The starting design is a 63-residue helical minibinder with no reliably predicted position on its target, an ImmA/IrrE family metallo-endopeptidase from Rothia.

Target sequence: MPYDPYEHADQLGLHVIEGNPGKGNRGLWAGNGIIIIRPGLTCIQFRCTLAHEIVHAEYDPPIIPRHLSPKAEAKADRIAAERLIDRKEFSRLAEMYFDNPTQLAFELGVTPKLLETYIKHHTP

Starting binder sequence: MVKDLSNEEAREFFKRVKENPGSPEGRELYEEDKAEMSPEEQKKLKELLQKKYPEIYKRKSGK

The predicted pose of the binder on its target:
Amino acid sequence: MPYDPYEHADQLGLHVIEGNPGKGNRGLWAGNGIIIIRPGLTCIQFRCTLAHEIVHAEYDPPIIPRHLSPKAEAKADRIAAERLIDRKEFSRLAEMYFDNPTQLAFELGVTPKLLETYIKHHTP
Amino acid sequence: MVKDLSNEEAREFFKRVKENPGSPEGRELYEEDKAEMSPEEQKKLKELLQKKYPEIYKRKSGK
Repeated sequence: MPYDPYEHADQLGLHVIEGNPGKGNRGLWAGNGIIIIRPGLTCIQFRCTLAHEIVHAEYDPPIIPRHLSPKAEAKADRIAAERLIDRKEFSRLAEMYFDNPTQLAFELGVTPKLLETYIKHHTP
Repeated sequence: MVKDLSNEEAREFFKRVKENPGSPEGRELYEEDKAEMSPEEQKKLKELLQKKYPEIYKRKSGK
């Protein structure tokens, strides 16, 4: 089954709300079961941001807000990218769109940042 | 809250992209997201793909 971050949030008992996650942020693991996502995101941005914040909810307790540190953010991106991108689909789509990374990211349903993360940490 | 609306939109977007990879609808969604990737990011990603998957690049560019 493909990864569904909306179903995953429900399974974890997380409440996703639209609000202000802070300057420069698309989302925030606010603690107390709450993920805040900025209004105005595209559907791909929303999907990726939710997956990223779910990782923080799993690994970064609110009393240790590590999602702003480069290391914690890199881990969240790595795990989110691995969940969102199916290996078989990546192989198929990379053959088709290797010279058009905008289209490749779009077809995979991920942001450029998560596509970059996936490519860095995965090999054929 | 906006959760259910956003979930539905994202699920429909992903489903339409996967099921209709050349459709006018897919093209419209593509244009909506296109501004996310600057020319510099495109170049960086192309170079990374060539580095990690050189066989695909050579096969497609060498024909």

Every structure here is computed, and every binding outcome is inferred from those models rather than measured. Each variant carries replacements in the binder and is compared with the baseline, the best design so far.

Alanine 10 to valine in helix 1, with tyrosine 30 to histidine in helix 2, is predicted to be tolerated. The binder's placement is uncertain both before and after, so there are no contacts to interpret. The starting design remains the baseline.

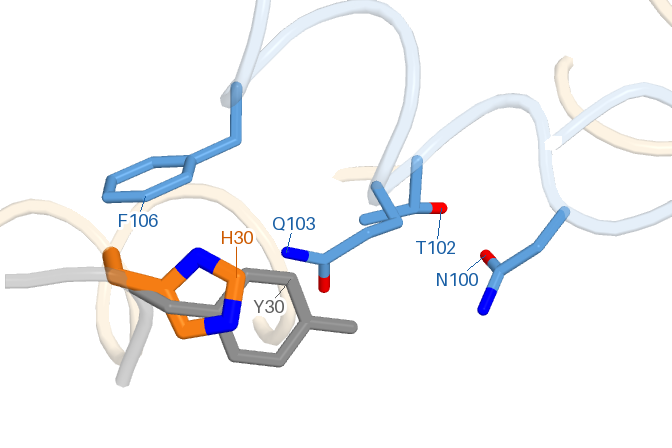
Tyrosine 30 to histidine, with the old side chain gray, the new one orange, and target Thr102, Gln103 and Phe106 blue. In every panel, a dashed line is a polar contact in that particular model; the text counts only contacts that most of the models share.

Tyrosine 30 to valine, with leucine 48 to tyrosine in helix 3, gives a poorer predicted binder. This variant also lacks a settled position, so contacts cannot explain the loss. Neither replacement is kept.

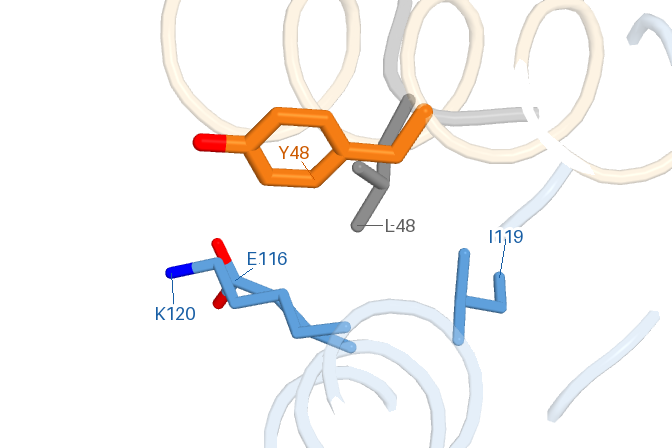
Leucine 48 to tyrosine, shown with target Glu116, Ile119 and Lys120.

Aspartate 33 to glutamine, alone, brings a large predicted gain. The binder now takes a defined position, with Gln33 of helix 2 resting against target Phe106 and Pro112. A short, charged aspartate is probably costly to bury beside these nonpolar residues, whereas glutamine is neutral and reaches farther. This variant becomes the baseline.

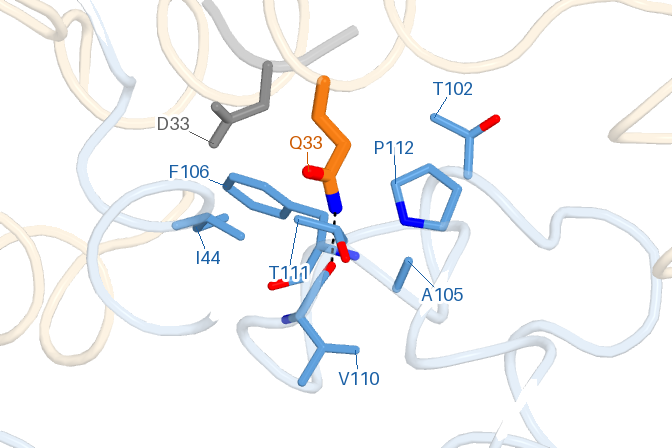
Aspartate 33 to glutamine, with target Phe106, Val110 and Pro112.

With asparagine 7 to proline and serine 61 to tyrosine, predicted affinity increases greatly. In helix 1, Pro7 keeps the contact with target Phe46 and adds Val16. In helix 4, where serine had no lasting partner, Tyr61 lies against target Asp99 and hydrogen-bonds to it. Binder Gln50 also reaches target Phe98. Either end of the binder could supply the gain, and both replacements are carried forward.

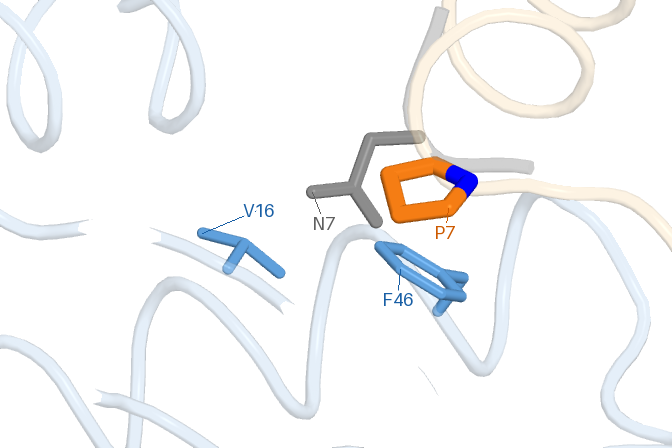
Asparagine 7 to proline, with target Val16 and Phe46.

Combining lysine 18 to arginine, leucine 45 to phenylalanine and lysine 52 to arginine is predicted to be damaging. Arg18 preserves a hydrogen bond to the backbone of target Glu107. In helix 3, Phe45 adds target Leu115 and Ile119, while Arg52 gains a bond to the Ile119 backbone but stops packing against target Lys120. These contacts do not readily explain the loss, and the baseline stands.

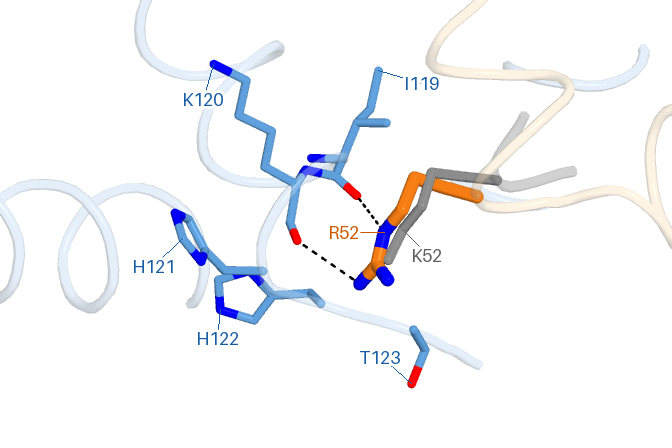
Lysine 52 to arginine, with target Ile119 and Lys120.

A variant with tyrosine 30 to alanine, tyrosine 57 to methionine and arginine 59 to asparagine is predicted to bind more weakly. Tyr30 spans target Thr102, Gln103 and Phe106, but alanine reaches only Phe106. In helix 4, Met57 still meets target Phe98, while Asn59 forfeits the salt bridge to target Glu95. Lost surface and lost charge pairing are both plausible causes.

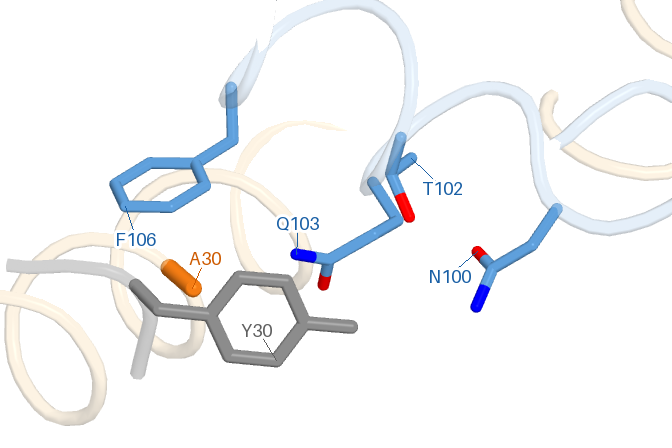
Tyrosine 30 to alanine, with target Thr102, Gln103 and Phe106.

Valine 17 to aspartate with leucine 29 to phenylalanine produces a large predicted loss. Position 17, in helix 1, trades target Phe106 for Cys43. Position 29, in helix 2, retains target Thr42 and Cys43 but loses Ile44 and Phe106. A carboxylate probably suits this nonpolar patch poorly, and the rigid ring may fit differently from leucine, though their effects cannot be separated.

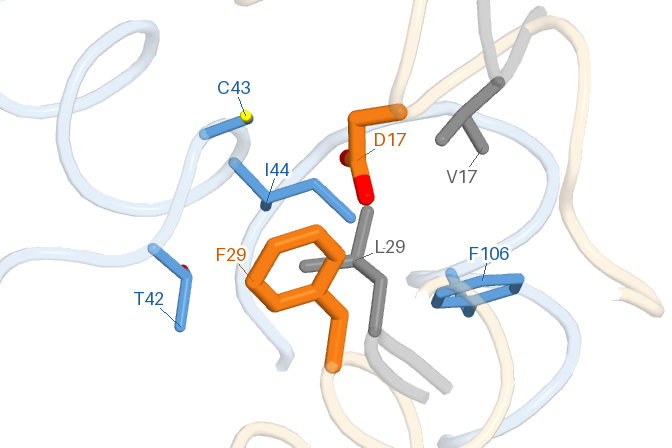
Leucine 29 to phenylalanine and valine 17 to aspartate, with target Thr42, Cys43, Ile44 and Phe106.

Predicted affinity decreases sharply with tyrosine 30 to glutamine, glutamate 36 to valine and lysine 60 to glycine. Gln30 hydrogen-bonds to target Gln103 but covers less surface than the ring. Val36, in helix 2, gives up a salt bridge to target Arg26, a hydrogen bond to Gln45 and contact with Pro112. Gly60 loses a bond to the backbone of target Glu95 and may loosen helix 4. Any of these could contribute.

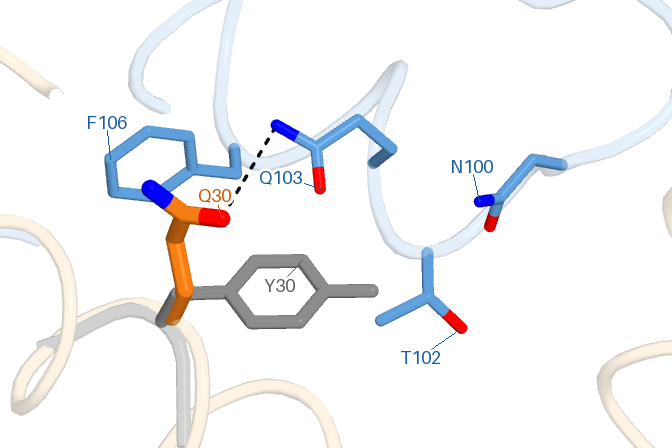
Tyrosine 30 to glutamine, with target Thr102, Gln103 and Phe106.

Valine 2 to asparagine with glutamate 41 to aspartate leaves predicted affinity about the same. Either residue at position 2, in the opening loop, only grazes target Leu41, Thr42 and Cys43, and neither acid at position 41 has a consistent partner. Both sites appear peripheral here, and the baseline is unchanged.

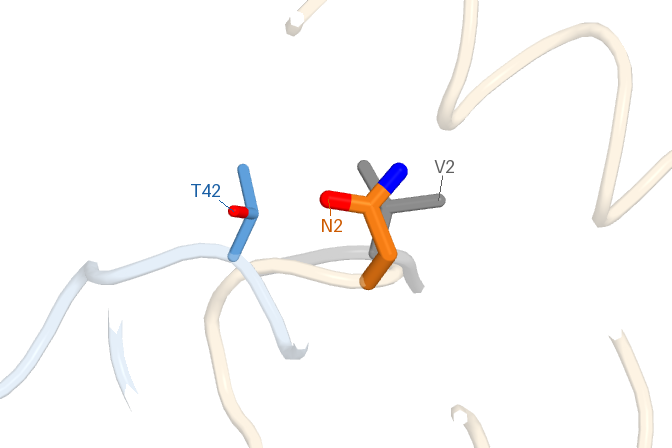
Valine 2 to asparagine, with target Thr42.

Valine 2 to asparagine, now with alanine 10 to lysine and glycine 26 to tryptophan, is predicted to be advantageous. Asn2 hydrogen-bonds to the backbone of target Cys43. Lys10 keeps alanine's contacts with target Cys43 and Phe46 while its charged tip pairs with Glu18. In helix 2, Trp26 lies against target Phe106, which glycine scarcely reached. Since Asn2 appeared in the previous variant without benefit, the other two are likelier contributors, although neither is isolated. All three enter the baseline.

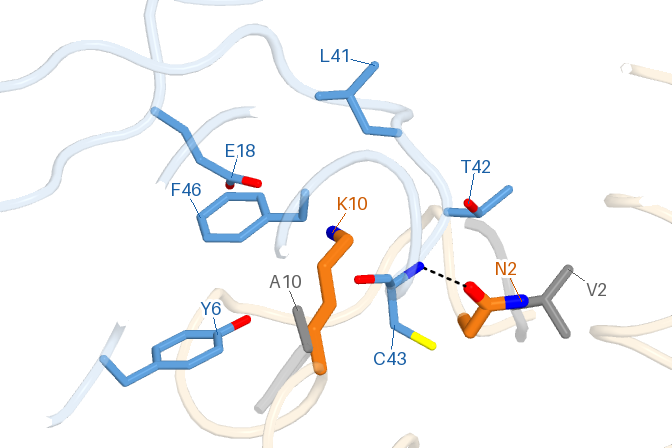
Alanine 10 to lysine and valine 2 to asparagine, with target Glu18, Cys43 and Phe46.

Leucine 49 to methionine is predicted to be tolerated. From helix 3, both side chains contact target Phe98, Leu104 and Ile119, suggesting that this hydrophobic site accepts a flexible chain of similar size. The baseline keeps leucine.

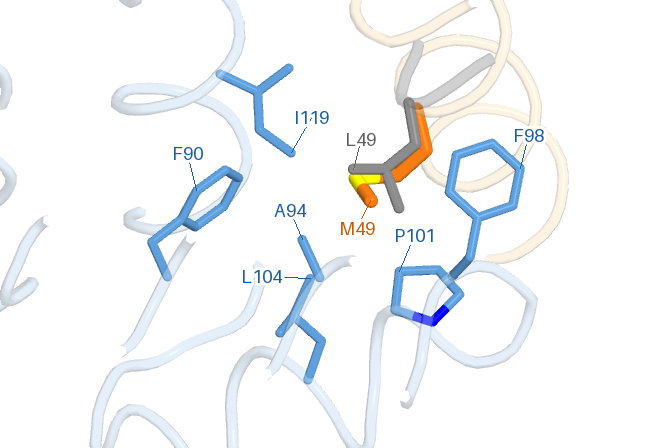
Leucine 49 to methionine, with target Phe98, Leu104 and Ile119.

Tryptophan 26 to glycine, lysine 52 to arginine and tyrosine 53 to arginine together make a poorer predicted binder. Gly26 leaves target Phe106 almost untouched, and Arg52 loses both packing and a backbone hydrogen bond at target Lys120. In the loop after helix 3, Arg53 stays on target Phe90 but shifts from Pro124 to Thr123. Removing aromatic surface may be part of the cost.

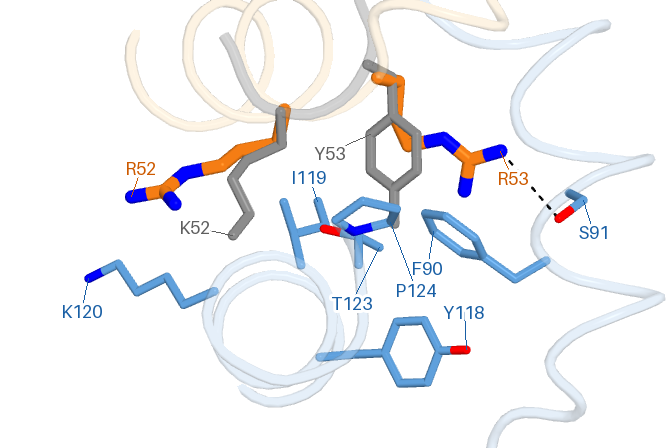
Lysine 52 to arginine and tyrosine 53 to arginine, with target Phe90, Ile119, Lys120 and Pro124.

Tyrosine 53 to leucine with glutamate 55 to valine is a predicted loss. Leu53 also exchanges target Pro124 for Thr123, Val55 loses a glancing contact with Pro124, and binder Lys52 lets go of target Lys120. As position 55 is hardly engaged, one reasonable inference is that the Tyr53 ring helps seat this loop.

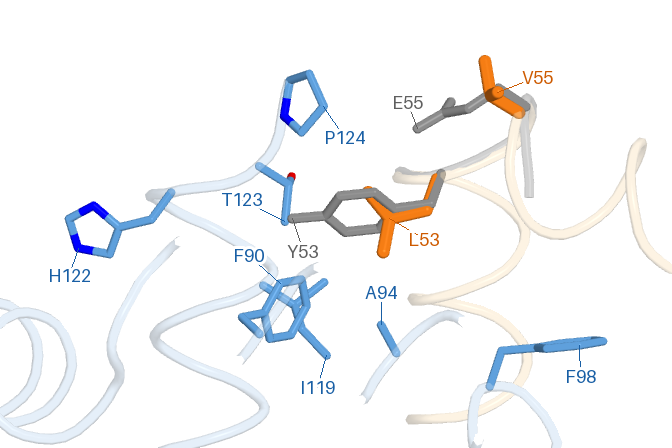
Tyrosine 53 to leucine and glutamate 55 to valine, with target Phe90, Thr123 and Pro124.

The variant carrying lysine 10 to arginine, leucine 29 to tyrosine and tyrosine 57 to leucine is predicted to bind much more weakly. All three positions keep their partners, and Arg10 and Tyr29 even add hydrogen bonds to the target backbone, so local contacts offer little explanation. Elsewhere, binder Pro7 loses target Tyr6 and Glu18, and binder Phe14 loses target Cys43. Extra bulk may displace helix 1, consistent with the large loss in the other variant with a ring at position 29.

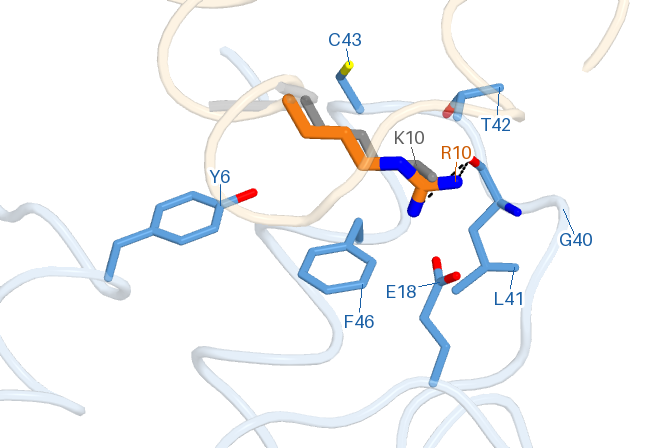
Lysine 10 to arginine, with target Glu18, Leu41, Cys43 and Phe46.

With asparagine 2 to aspartate, lysine 18 to alanine and glutamate 55 to leucine, predicted affinity decreases. Asp2 still bonds to the backbone of target Cys43, but Ala18 cannot reproduce lysine's bond to target Glu107, and Leu55 finds no stable partner. Binder Glu36 also loses its salt bridge to target Arg26. The missing polar links may account for the result.

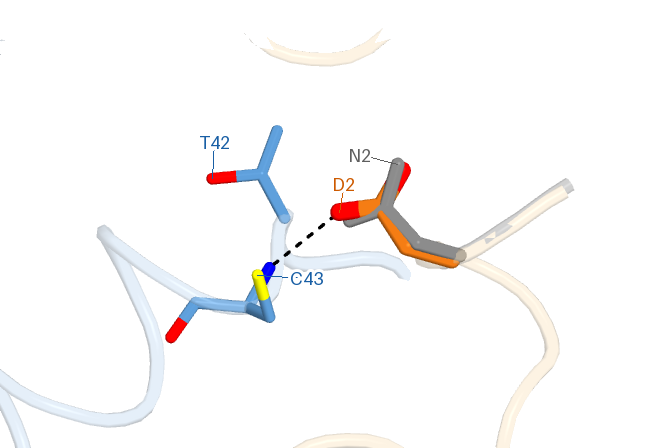
Asparagine 2 to aspartate, with target Thr42 and Cys43.

Phenylalanine 14 to tyrosine makes little difference to predicted affinity. This helix 1 ring remains against target Cys43, Ile44 and Arg47, although it leaves Gly109. The site apparently accommodates a hydroxyl without rewarding it, and Phe14 stays in the baseline.

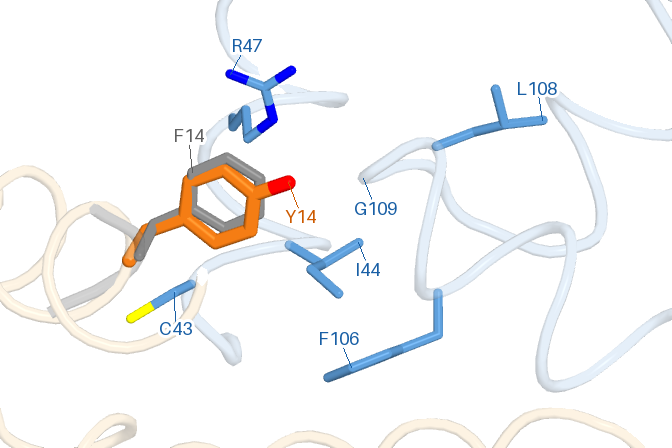
Phenylalanine 14 to tyrosine, with target Cys43, Ile44, Arg47 and Gly109.

Lysine 10 to leucine, glutamine 42 to tyrosine and tyrosine 61 to phenylalanine are together predicted to be damaging. Leu10 preserves the packing but cannot pair with target Glu18. Tyr42, in helix 3, swaps a hydrogen bond to target Thr102 for one to the Asp99 backbone, and Phe61 lacks the hydroxyl that bonded to target Asp99. The lost salt bridge is a plausible cause, though it is not tested alone.

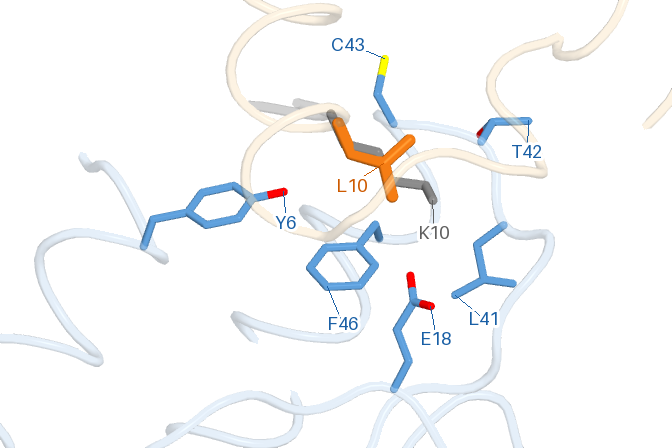
Lysine 10 to leucine, with target Glu18, Cys43 and Phe46.

Asparagine 2 to serine, lysine 3 to glutamate and leucine 49 to tyrosine yield a far poorer predicted binder. The two loop positions keep their partners, despite the charge reversal at position 3. Tyr49 leaves target Leu104 and extends toward Phe90 and Ala94, while binder Met37 and Gln42 both lose target Pro101. The ring may be too large for the site that accepts leucine or methionine, shifting helix 3.

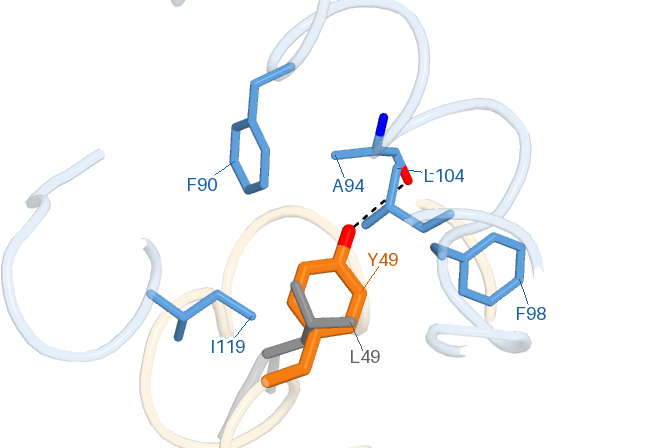
Leucine 49 to tyrosine, with target Phe90, Ala94, Phe98, Leu104 and Ile119.

Glutamate 41 to leucine with tyrosine 61 to arginine is predicted to be tolerated. Leu41 removes a negative charge near target Glu116 and touches Pro112, whereas Arg61 loses tyrosine's hold on target Asp99. A benefit and a cost may cancel, or both may be small. Neither replacement is carried forward.

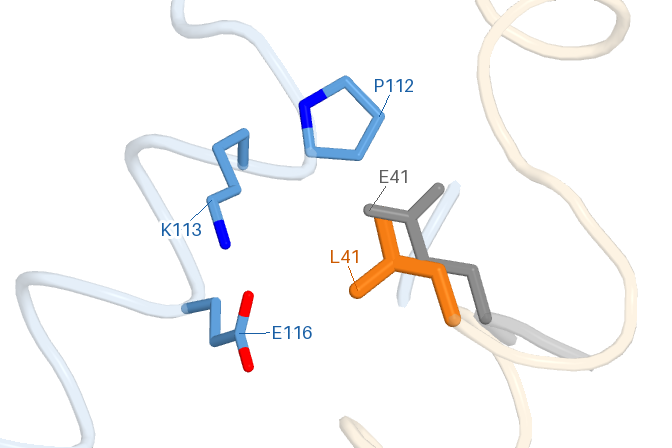
Glutamate 41 to leucine, with target Pro112, Lys113 and Glu116.

The best design overall is: MNKDLSPEEKREFFKRVKENPGSPEWRELYEEQKAEMSPEEQKKLKELLQKKYPEIYKRKYGK

It combines aspartate 33 to glutamine, asparagine 7 to proline, serine 61 to tyrosine, valine 2 to asparagine, alanine 10 to lysine and glycine 26 to tryptophan. It is predicted to bind far more tightly than the starting design, through a confidently modelled interface.

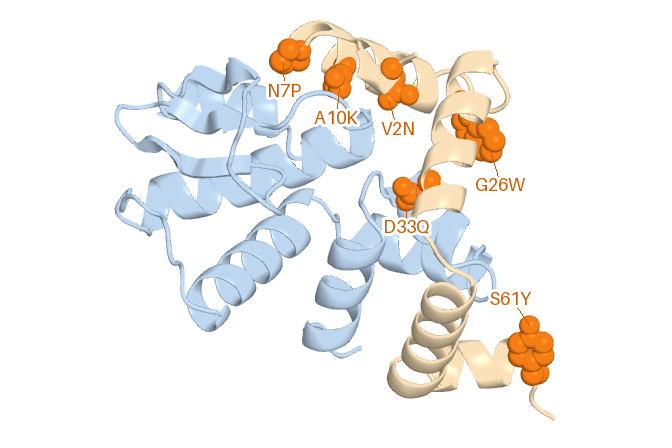
The whole final complex, with the target pale blue, the binder pale orange and side chains that differ from the start as orange spheres.

The predictions favor a binder that covers two largely nonpolar regions of this target. Around target Cys43, Ile44 and Phe106, they favor aromatic rings at binder positions 14, 26 and 30, and leucine at 29. The clearest single preference is for glutamine over aspartate at position 33, where in the best design it touches target Phe106 and hydrogen-bonds to the Val110 backbone. Around target Phe98, Leu104 and Ile119, they favor leucine or methionine at binder position 49, with tyrosines nearby at 53 and 57.

Around these regions, the favored design has Pro7 against target Phe46 and a set of polar links: binder Lys10 to target Glu18, Glu36 to target Arg26, Arg59 to target Glu95, Lys18 to the backbone of target Glu107, and Lys52 to that of target Lys120. Binder positions 2, 41 and 61 appear more permissive. The predictions argue against aspartate at 17 or 33, bulky rings at 29 or 49, small side chains at 26 or 30, and removal of the salt bridges. Apart from glutamine at 33 and the tolerated replacements at 14 and 49, these preferences rest on replacements made in combination and remain tentative.